Mutations in a minibinder against a Streptomyces DUF6296 family protein

Target, a DUF6296 family protein from an unclassified Streptomyces (possibly one domain of it): MPRRYELVFPGGLEGGQDTVEVTVTGRTGPGGHPIYEDATGIVQAEISDRSEVRVLATGAGQDPAHGVTARPLAS

Starting binder: SAEAEESARFFEELWRRQEERFASYPRILAEGGRGMRRLIAELRAARSEREIRRYERELWAVLMRVRKRILAA

Predicted structure:
């Protein structure tokens, strides 16, 4: 399981950023997969072993989080 | 409602972690904290799914502004 991912936000984040690097935490998400965080801990995502992404910062369906993909990074 | 309370607890926990992690930025935390605390209270008092989603969007907007300020500091 990758230690780091690059999250790609198709609609961009507030402030115009399209990609965010995240690093694995010691926490597990609601779907049973590891939680990853950006440098601030504000962007959080649960990422499955098939690189499927759920951004955790918004309850449900927030437009900036829609369609987010994850690309594994070499550690 | 149970949904509103669950969502409010998510944002409270997230904000508590920010207060711990970025304690060295008290101005950013104070400004962001005022918005977070008010919106979490509104979220807990929400009476409909529409209100819950509205306050969640506003909480996210506060968090993104805080994130931007931390990264720029």
């Amino acid at each position: 399981m990758p230690r780091r991912y690059e999250l790609v936000f198709p609609g961009g984040l507030e402030g115009g950023q399209d990609t965010v690097e995240v690093t694995v935490t010691g926490r597990t998400g609601p779907g049973g997969h590891p939680i990853y965080e950006d440098a601030t801990g504000i962007v959080q995502a649960e990422i499955s072993d098939r690189s499927e992404v759920r951004v955790l910062a918004t309850g449900a369906g927030q437009d900036p989080a829609h369609g987010v993909t994850a690309r594994p990074l070499a550690s | 409602s149970a949904e509103a309370e669950e969502s409010a607890r998510f944002f409270e926990e997230l904000w508590r972690r920010q207060e711990e992690r970025f304690a060295s930025y008290p101005r950013i935390l104070a400004e962001g904290g005022r918005g977070m605390r008010r919106l979490i209270a509104e979220l807990r008092a929400a009476r409909s799914e529409r209100e819950i989603r509205r306050y969640e969007r506003e909480l996210w907007a506060v968090l993104m502004r805080v994130r931007k300020r931390i990264l720029a500091a």

All structures and binding effects described here are computed estimates that would need testing at the bench.

1. Modelling L63Q+R67Q suggested poorer binding than the starting design, which served as the template. On binder helix 3, Arg67 had formed a salt bridge to target Asp38, hydrogen-bonded to Gln17 and lain against Thr40, Ile42 and Val43. Neutral, shorter Gln67 managed only a hydrogen bond to Asp38, and the binder docked differently. Either residue at 63 merely grazed target Ile42, making the arginine the likelier loss.

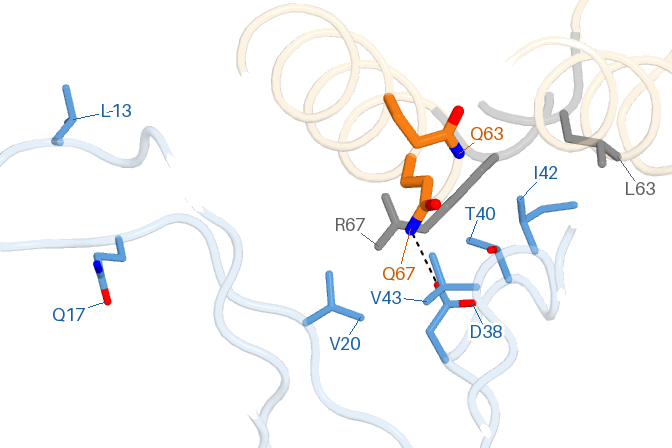
R67Q and L63Q near target Asp38, Thr40 and Ile42, with old side chains gray, new ones orange and target residues blue. The close-ups each come from a single predicted structure, whose polar contacts are dashed; the description keeps to bonds found in a majority of the models.

2. The R17L+R67Y mutant was predicted to bind far less strongly than the template. Besides Arg67, it gave up Arg17 on helix 1, which had hydrogen-bonded to target Gln44 and leaned against Arg27 despite their like charges. The mutant could not be placed reliably, so the new side chains' contacts were unknown.

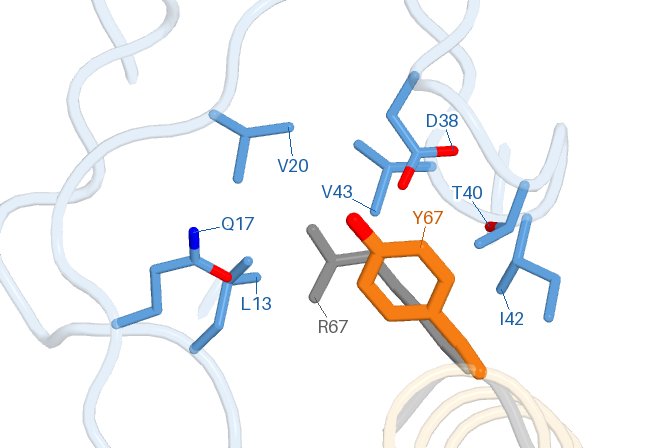
R67Y, laid onto the template's pose, near target Gln17, Asp38 and Ile42.

3. F10P+R67E weakened predicted binding greatly. Phe10 on helix 1 had rested on target Leu56 and Ala57, whereas proline, a poor helix former, only brushed Ala57 and Gln62. Glu67 still reached target Thr40 and Ile42 but set a negative charge beside Asp38. The binder shifted, and its Arg21 lost a salt bridge to target Glu37.

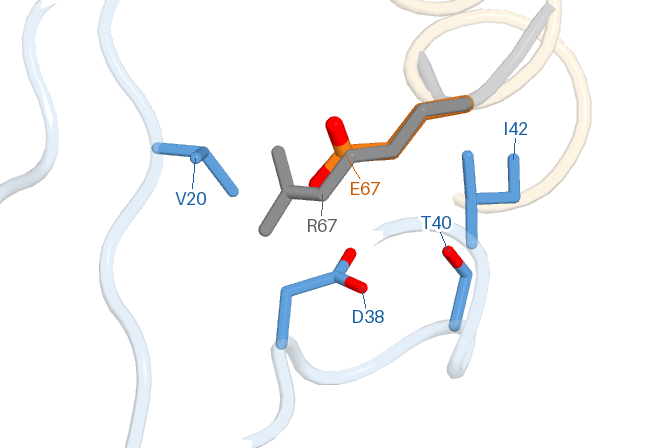
R67E, with the old binder laid onto the new pose, near target Val20, Asp38, Thr40 and Ile42.

4. Modelling L14F+F22S suggested better binding, and this mutant became the template. Leu14 on helix 1 had touched target Ile42; Phe14 extended to Gln44 and Ala57 as well, probably covering that surface more fully. In the following loop, Ser22 gave up most of Phe22's contact with target Thr40. Binder Arg21 gained a hydrogen bond to the target's Asp38 backbone, while Arg17 lost its bond to Gln44.

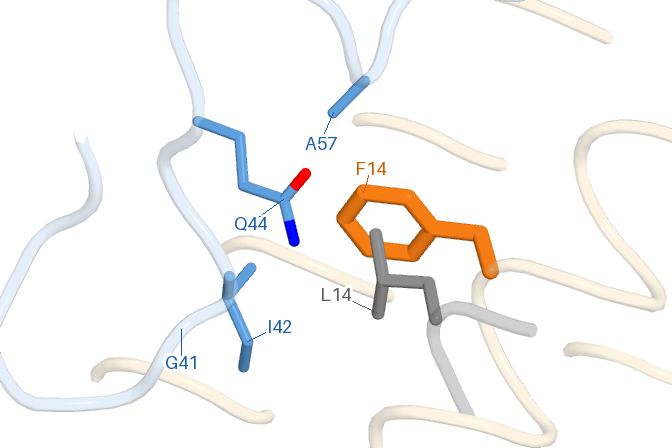
L14F beside target Gly41, Ile42, Gln44 and Ala57.

5. The E3I+F14L mutant seemed, by prediction, to bind less strongly than the template. Back at position 14, leucine only skimmed target Ile42, Leu56 and Ala57, and the binder shifted. Binder Glu3 had hardly touched the target and Ile3 made no lasting contact, so the result pointed to the value of the phenyl ring.

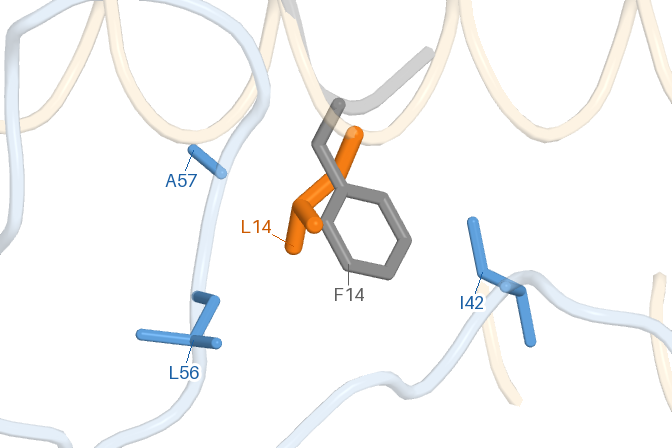
F14L, with the old binder laid onto the new pose, near target Ile42, Leu56 and Ala57.

6. E6F+R17N was predicted to weaken binding sharply. Binder Asn17 hydrogen-bonded to the backbone of target Ala57 instead of lying against Arg27, and Phe6 reached target Asp63, where Glu6 had had no regular partner. These new contacts belonged to a different docking arrangement, evidently a less favorable one.

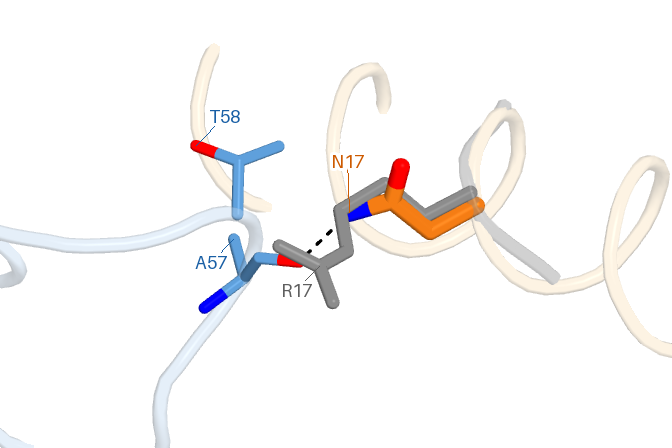
R17N, with the old binder laid onto the new pose, near target Ala57 and Thr58.

7. Modelling F14R+E56Y suggested poorer binding. Binder Arg14 touched target Ile42 and hydrogen-bonded to its backbone, but lacked the ring's contacts with Gln44 and Ala57. On helix 3, Glu56 had lain against target Gly59 and bonded to the Ala60 backbone; Tyr56 met Gln62 instead. Binder Phe10 and Phe11 also lost hydrophobic contacts.

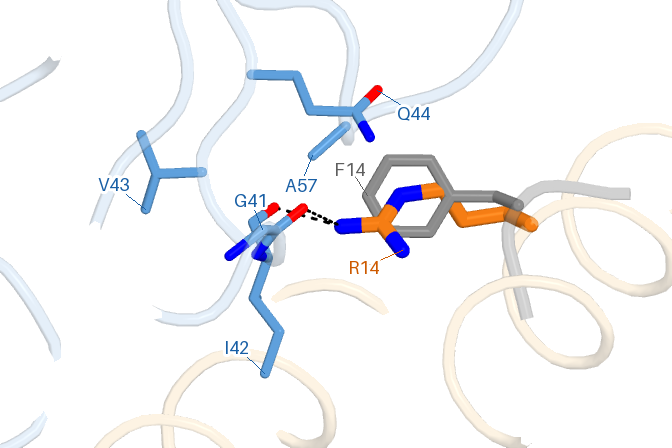
F14R among target Ile42, Gln44 and Ala57.

8. The E56D+L63K mutant was expected to bind far less strongly than the template. One methylene shorter, binder Asp56 only brushed the target loop around Gly59 and lost the Ala60 hydrogen bond. Lys63 engaged target Ile42 and the Ala57 backbone more than leucine had, but a charge probably sat poorly between those nonpolar residues.

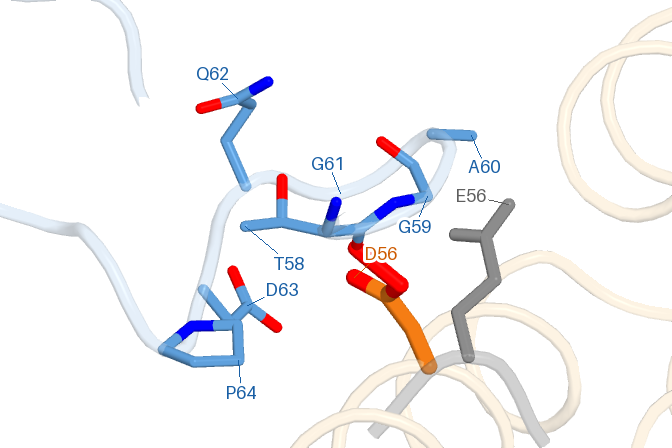
E56D beside the target loop from Thr58 to Pro64.

9. F14T+M64Y weakened computed binding greatly. Binder Thr14 was apparently too short to reach the target, and all the ring's contacts went. On helix 3, Tyr64 touched target Leu13 and Glu14 as methionine had, exchanging Val43 for Ile42. That smaller change left position 14 the likelier cause.

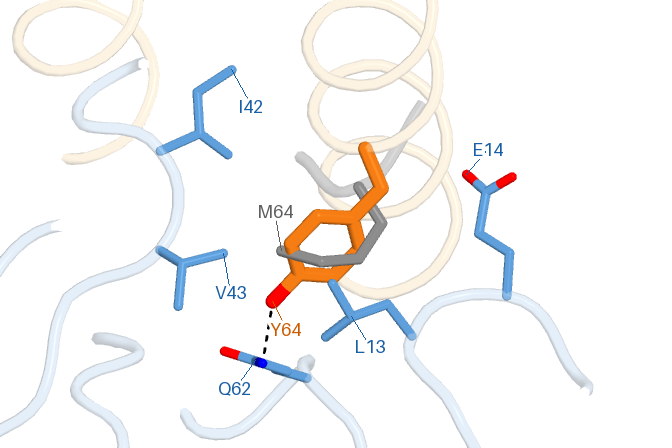
M64Y near target Leu13, Glu14, Ile42 and Val43.

10. Modelling F14S+K68L suggested much poorer binding. Serine removed the ring at binder position 14, and leucine could not replace Lys68's salt bridge from helix 3 to target Glu14. No dependable docking emerged, and the two losses could not be separated.

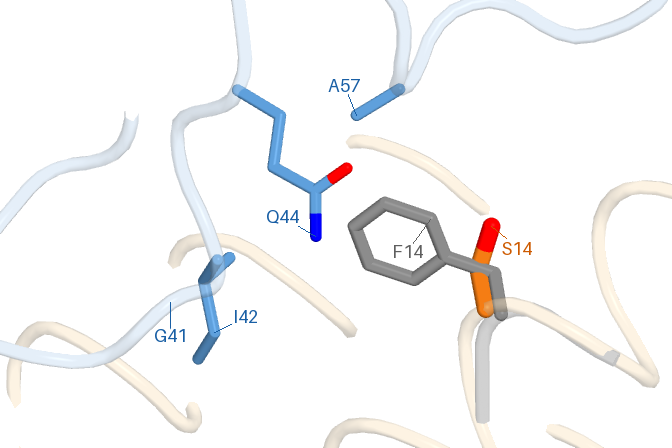
F14S, laid onto the template's pose, near target Ile42, Gln44 and Ala57.

11. The F10S+R67V mutant was predicted to bind far less strongly than the template. In a shifted complex, binder Ser10 bonded to the backbone of target Ala60, leaving Phe10's partners Leu56 and Ala57. Val67 retained only target Ile42, having neither the length nor the charge to pair with Asp38.

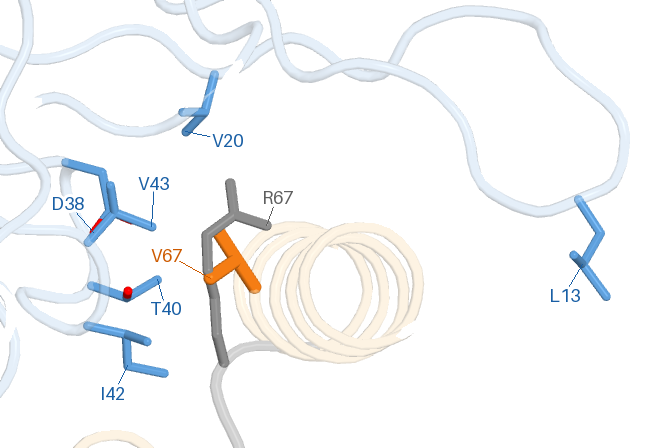
R67V near target Asp38, Thr40, Ile42 and Val43.

12. R21L+R53Y weakened predicted binding. From helix 1, Arg21 had paired with target Glu37 and hydrogen-bonded to the backbone of Asp38, Ala39 and Thr40. Leucine could do none of this and touched Ile42 instead, with the binder docked differently. Binder Tyr53 met target His66, whereas Arg53 had rested on Gly61. Losing Arg21's polar network seemed the larger cost.

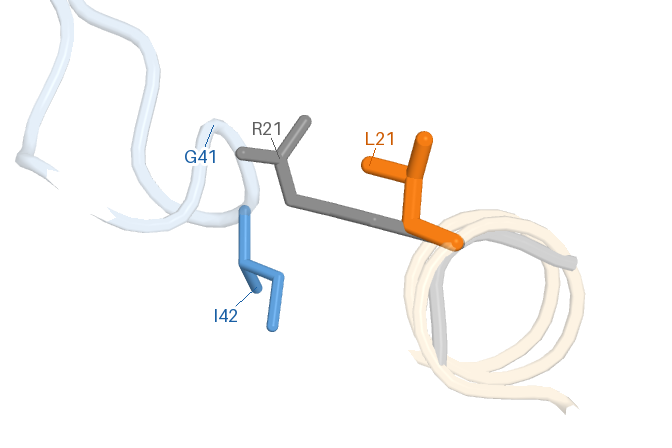
R21L, with the old binder laid onto the new pose, near target Gly41 and Ile42.

13. Modelling E6F+Q18M suggested roughly unchanged binding, and the template was retained, although the mutant docked differently. On helix 1, Met18 kept Gln18's contact with target Ile42 without its hydrogen bond to the Thr40 backbone, while Phe6 just grazed target Gln62. Since E6F was tolerated here, R17N became the stronger suspect in mutant 6.

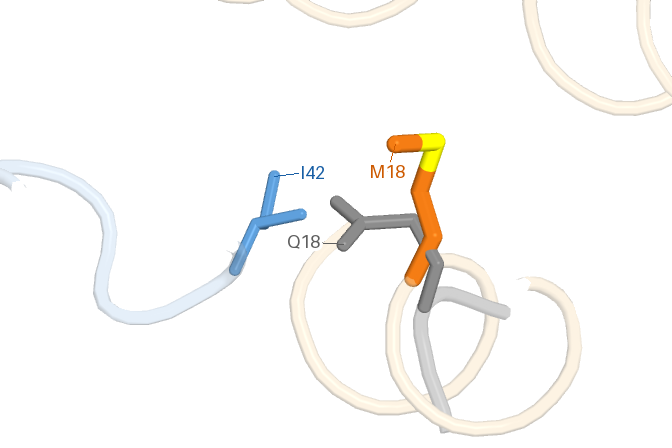
Q18M, with the old binder laid onto the new pose, beside target Ile42.

14. The L29R+E42L mutant appeared in the model to bind more strongly, and it became the template. Both positions lay on binder helix 2, without lasting target contact before or after. Binder Gln18 moved its backbone hydrogen bond from target Thr40 to Gly41, and Phe14 and Arg17 lost their contacts with target Ile42 and Arg27, respectively. The contacts did not explain the gain; an indirect effect through the binder's fold was possible.

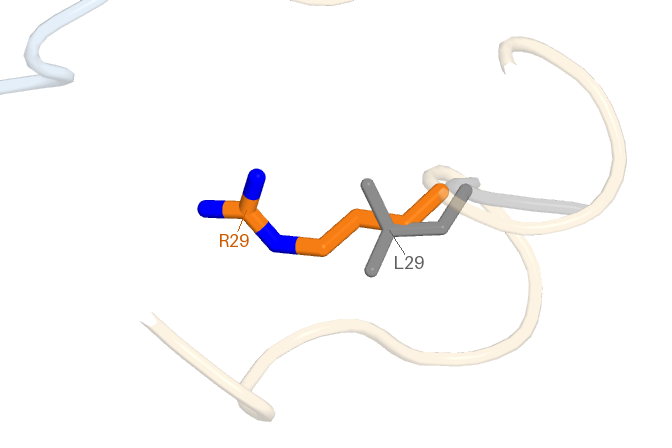
L29R, with no target residue close enough to be drawn.

15. Q18N+E56W was predicted to weaken binding greatly. Binder Asn18 still touched target Ile42 but lost the bond to Gly41, perhaps for lack of reach. Bulky Trp56 met target Pro64 rather than Gly59. The binder shifted, separating its Phe11 from target Ala57 and its Phe14 from Gln44.

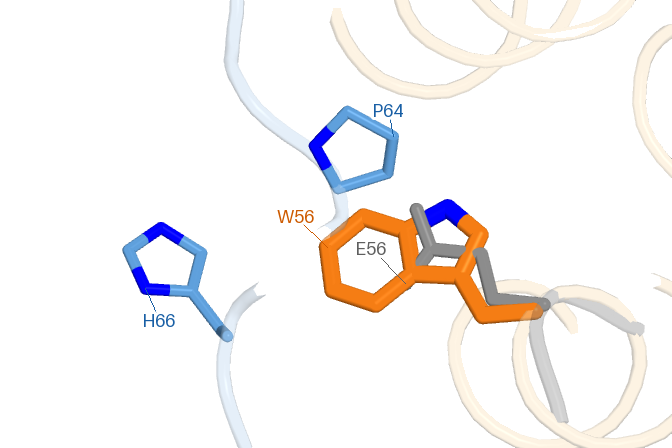
E56W, with the old binder laid onto the new pose, near target Pro64 and His66.

16. Modelling R17A+A61Q suggested much poorer binding. Alanine removed the binder charge near target Arg27, which might have been expected to help, but it only skimmed Ala57 and Thr58 as the binder shifted. Position 61 on helix 3 was marginal with either residue. The contacts did not show why the arginine should matter.

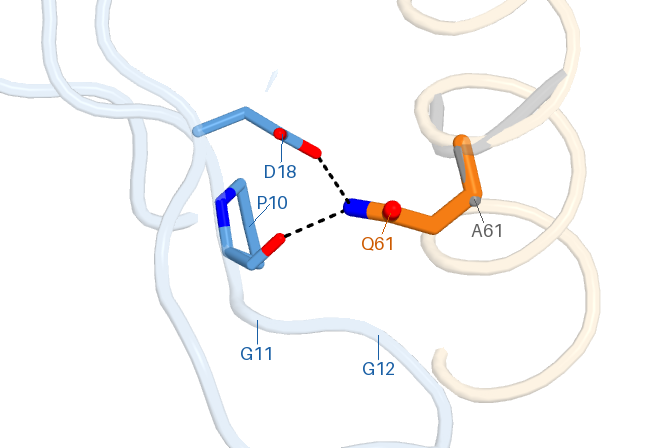
A61Q, with the old binder laid onto the new pose, near target Pro10, Gly11, Gly12 and Asp18.

17. The R17G+R67F mutant was computed to bind far less strongly than the template, and it docked differently. Binder Phe67 lay against target Val20, Asp38, Ile42 and Val43, but offered neither the salt bridge nor the hydrogen bond to Gln17. Gly17 scarcely touched target Thr58 and may also have loosened helix 1.

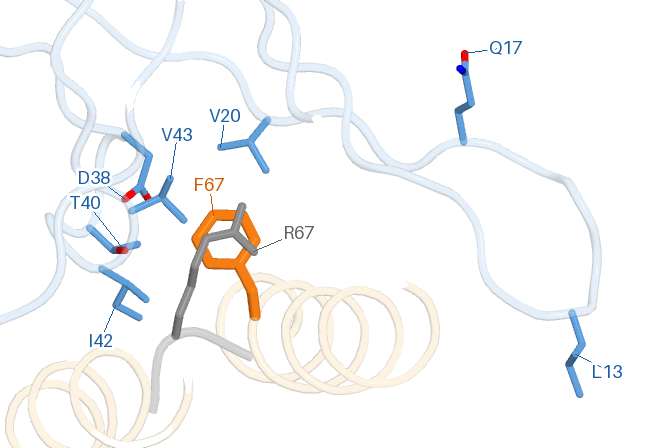
R67F among target Val20, Asp38, Ile42 and Val43.

18. Q18F+R65G weakened predicted binding greatly, again with different docking. Binder Phe18 touched target Ile42 without bonding to Gly41, and Gly65 lost arginine's faint contact with target Glu14. As Met18 had been tolerated without a hydrogen bond, ring bulk or a glycine within helix 3 seemed more plausible causes.

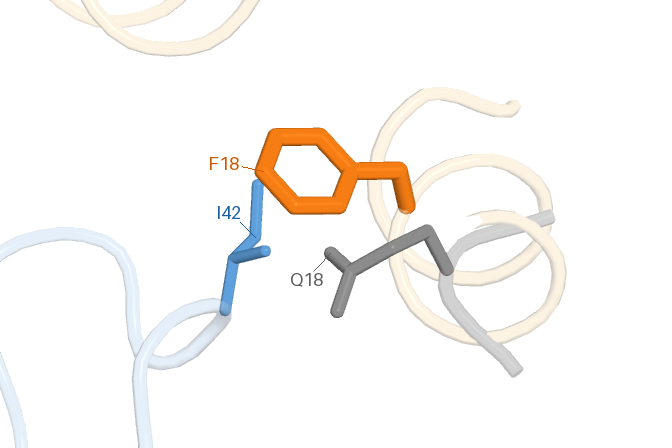
Q18F, with the old binder laid onto the new pose, beside target Ile42.

The best design was mutant 14, carrying L14F+F22S+L29R+E42L. It was predicted to bind far better than the starting design, with a confidently modelled interface.

Final binder: SAEAEESARFFEEFWRRQEERSASYPRIRAEGGRGMRRLIALLRAARSEREIRRYERELWAVLMRVRKRILAA

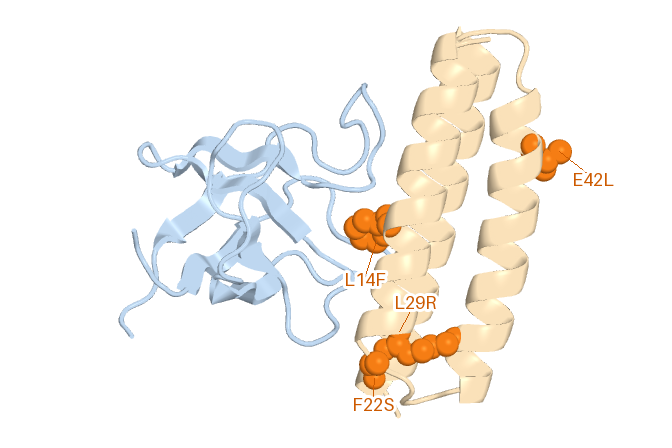
The final complex, with the target pale blue, the binder pale orange and side chains that differ from the start as orange spheres.

The predictions favored a hydrophobic face on binder helices 1 and 3, bordered by arginines. Phe10, Phe11, Phe14 and Trp60 gathered around target Ala57, and at position 14 phenylalanine fared better than leucine, arginine, threonine or serine. Binder Leu63, Met64 and Val66 covered target Ile42 and Val43, while Ile70 and Leu71 covered Thr40. Arg21 and Arg67 paired with target Glu37 and Asp38 and added hydrogen bonds, apparently calling for both length and positive charge; Arg57 paired with target Asp63.

The models also favored keeping binder Arg17 despite the nearby target Arg27, Glu56 against the target's Gly59 loop, and a long, flexible residue at 18, either glutamine or methionine. They disfavored shrinking the phenylalanines at 10 and 14, replacing Arg17, Arg21 or Arg67, and putting proline or glycine into the binding helices. Because every mutant carried two mutations, these preferences for individual positions remained inferences.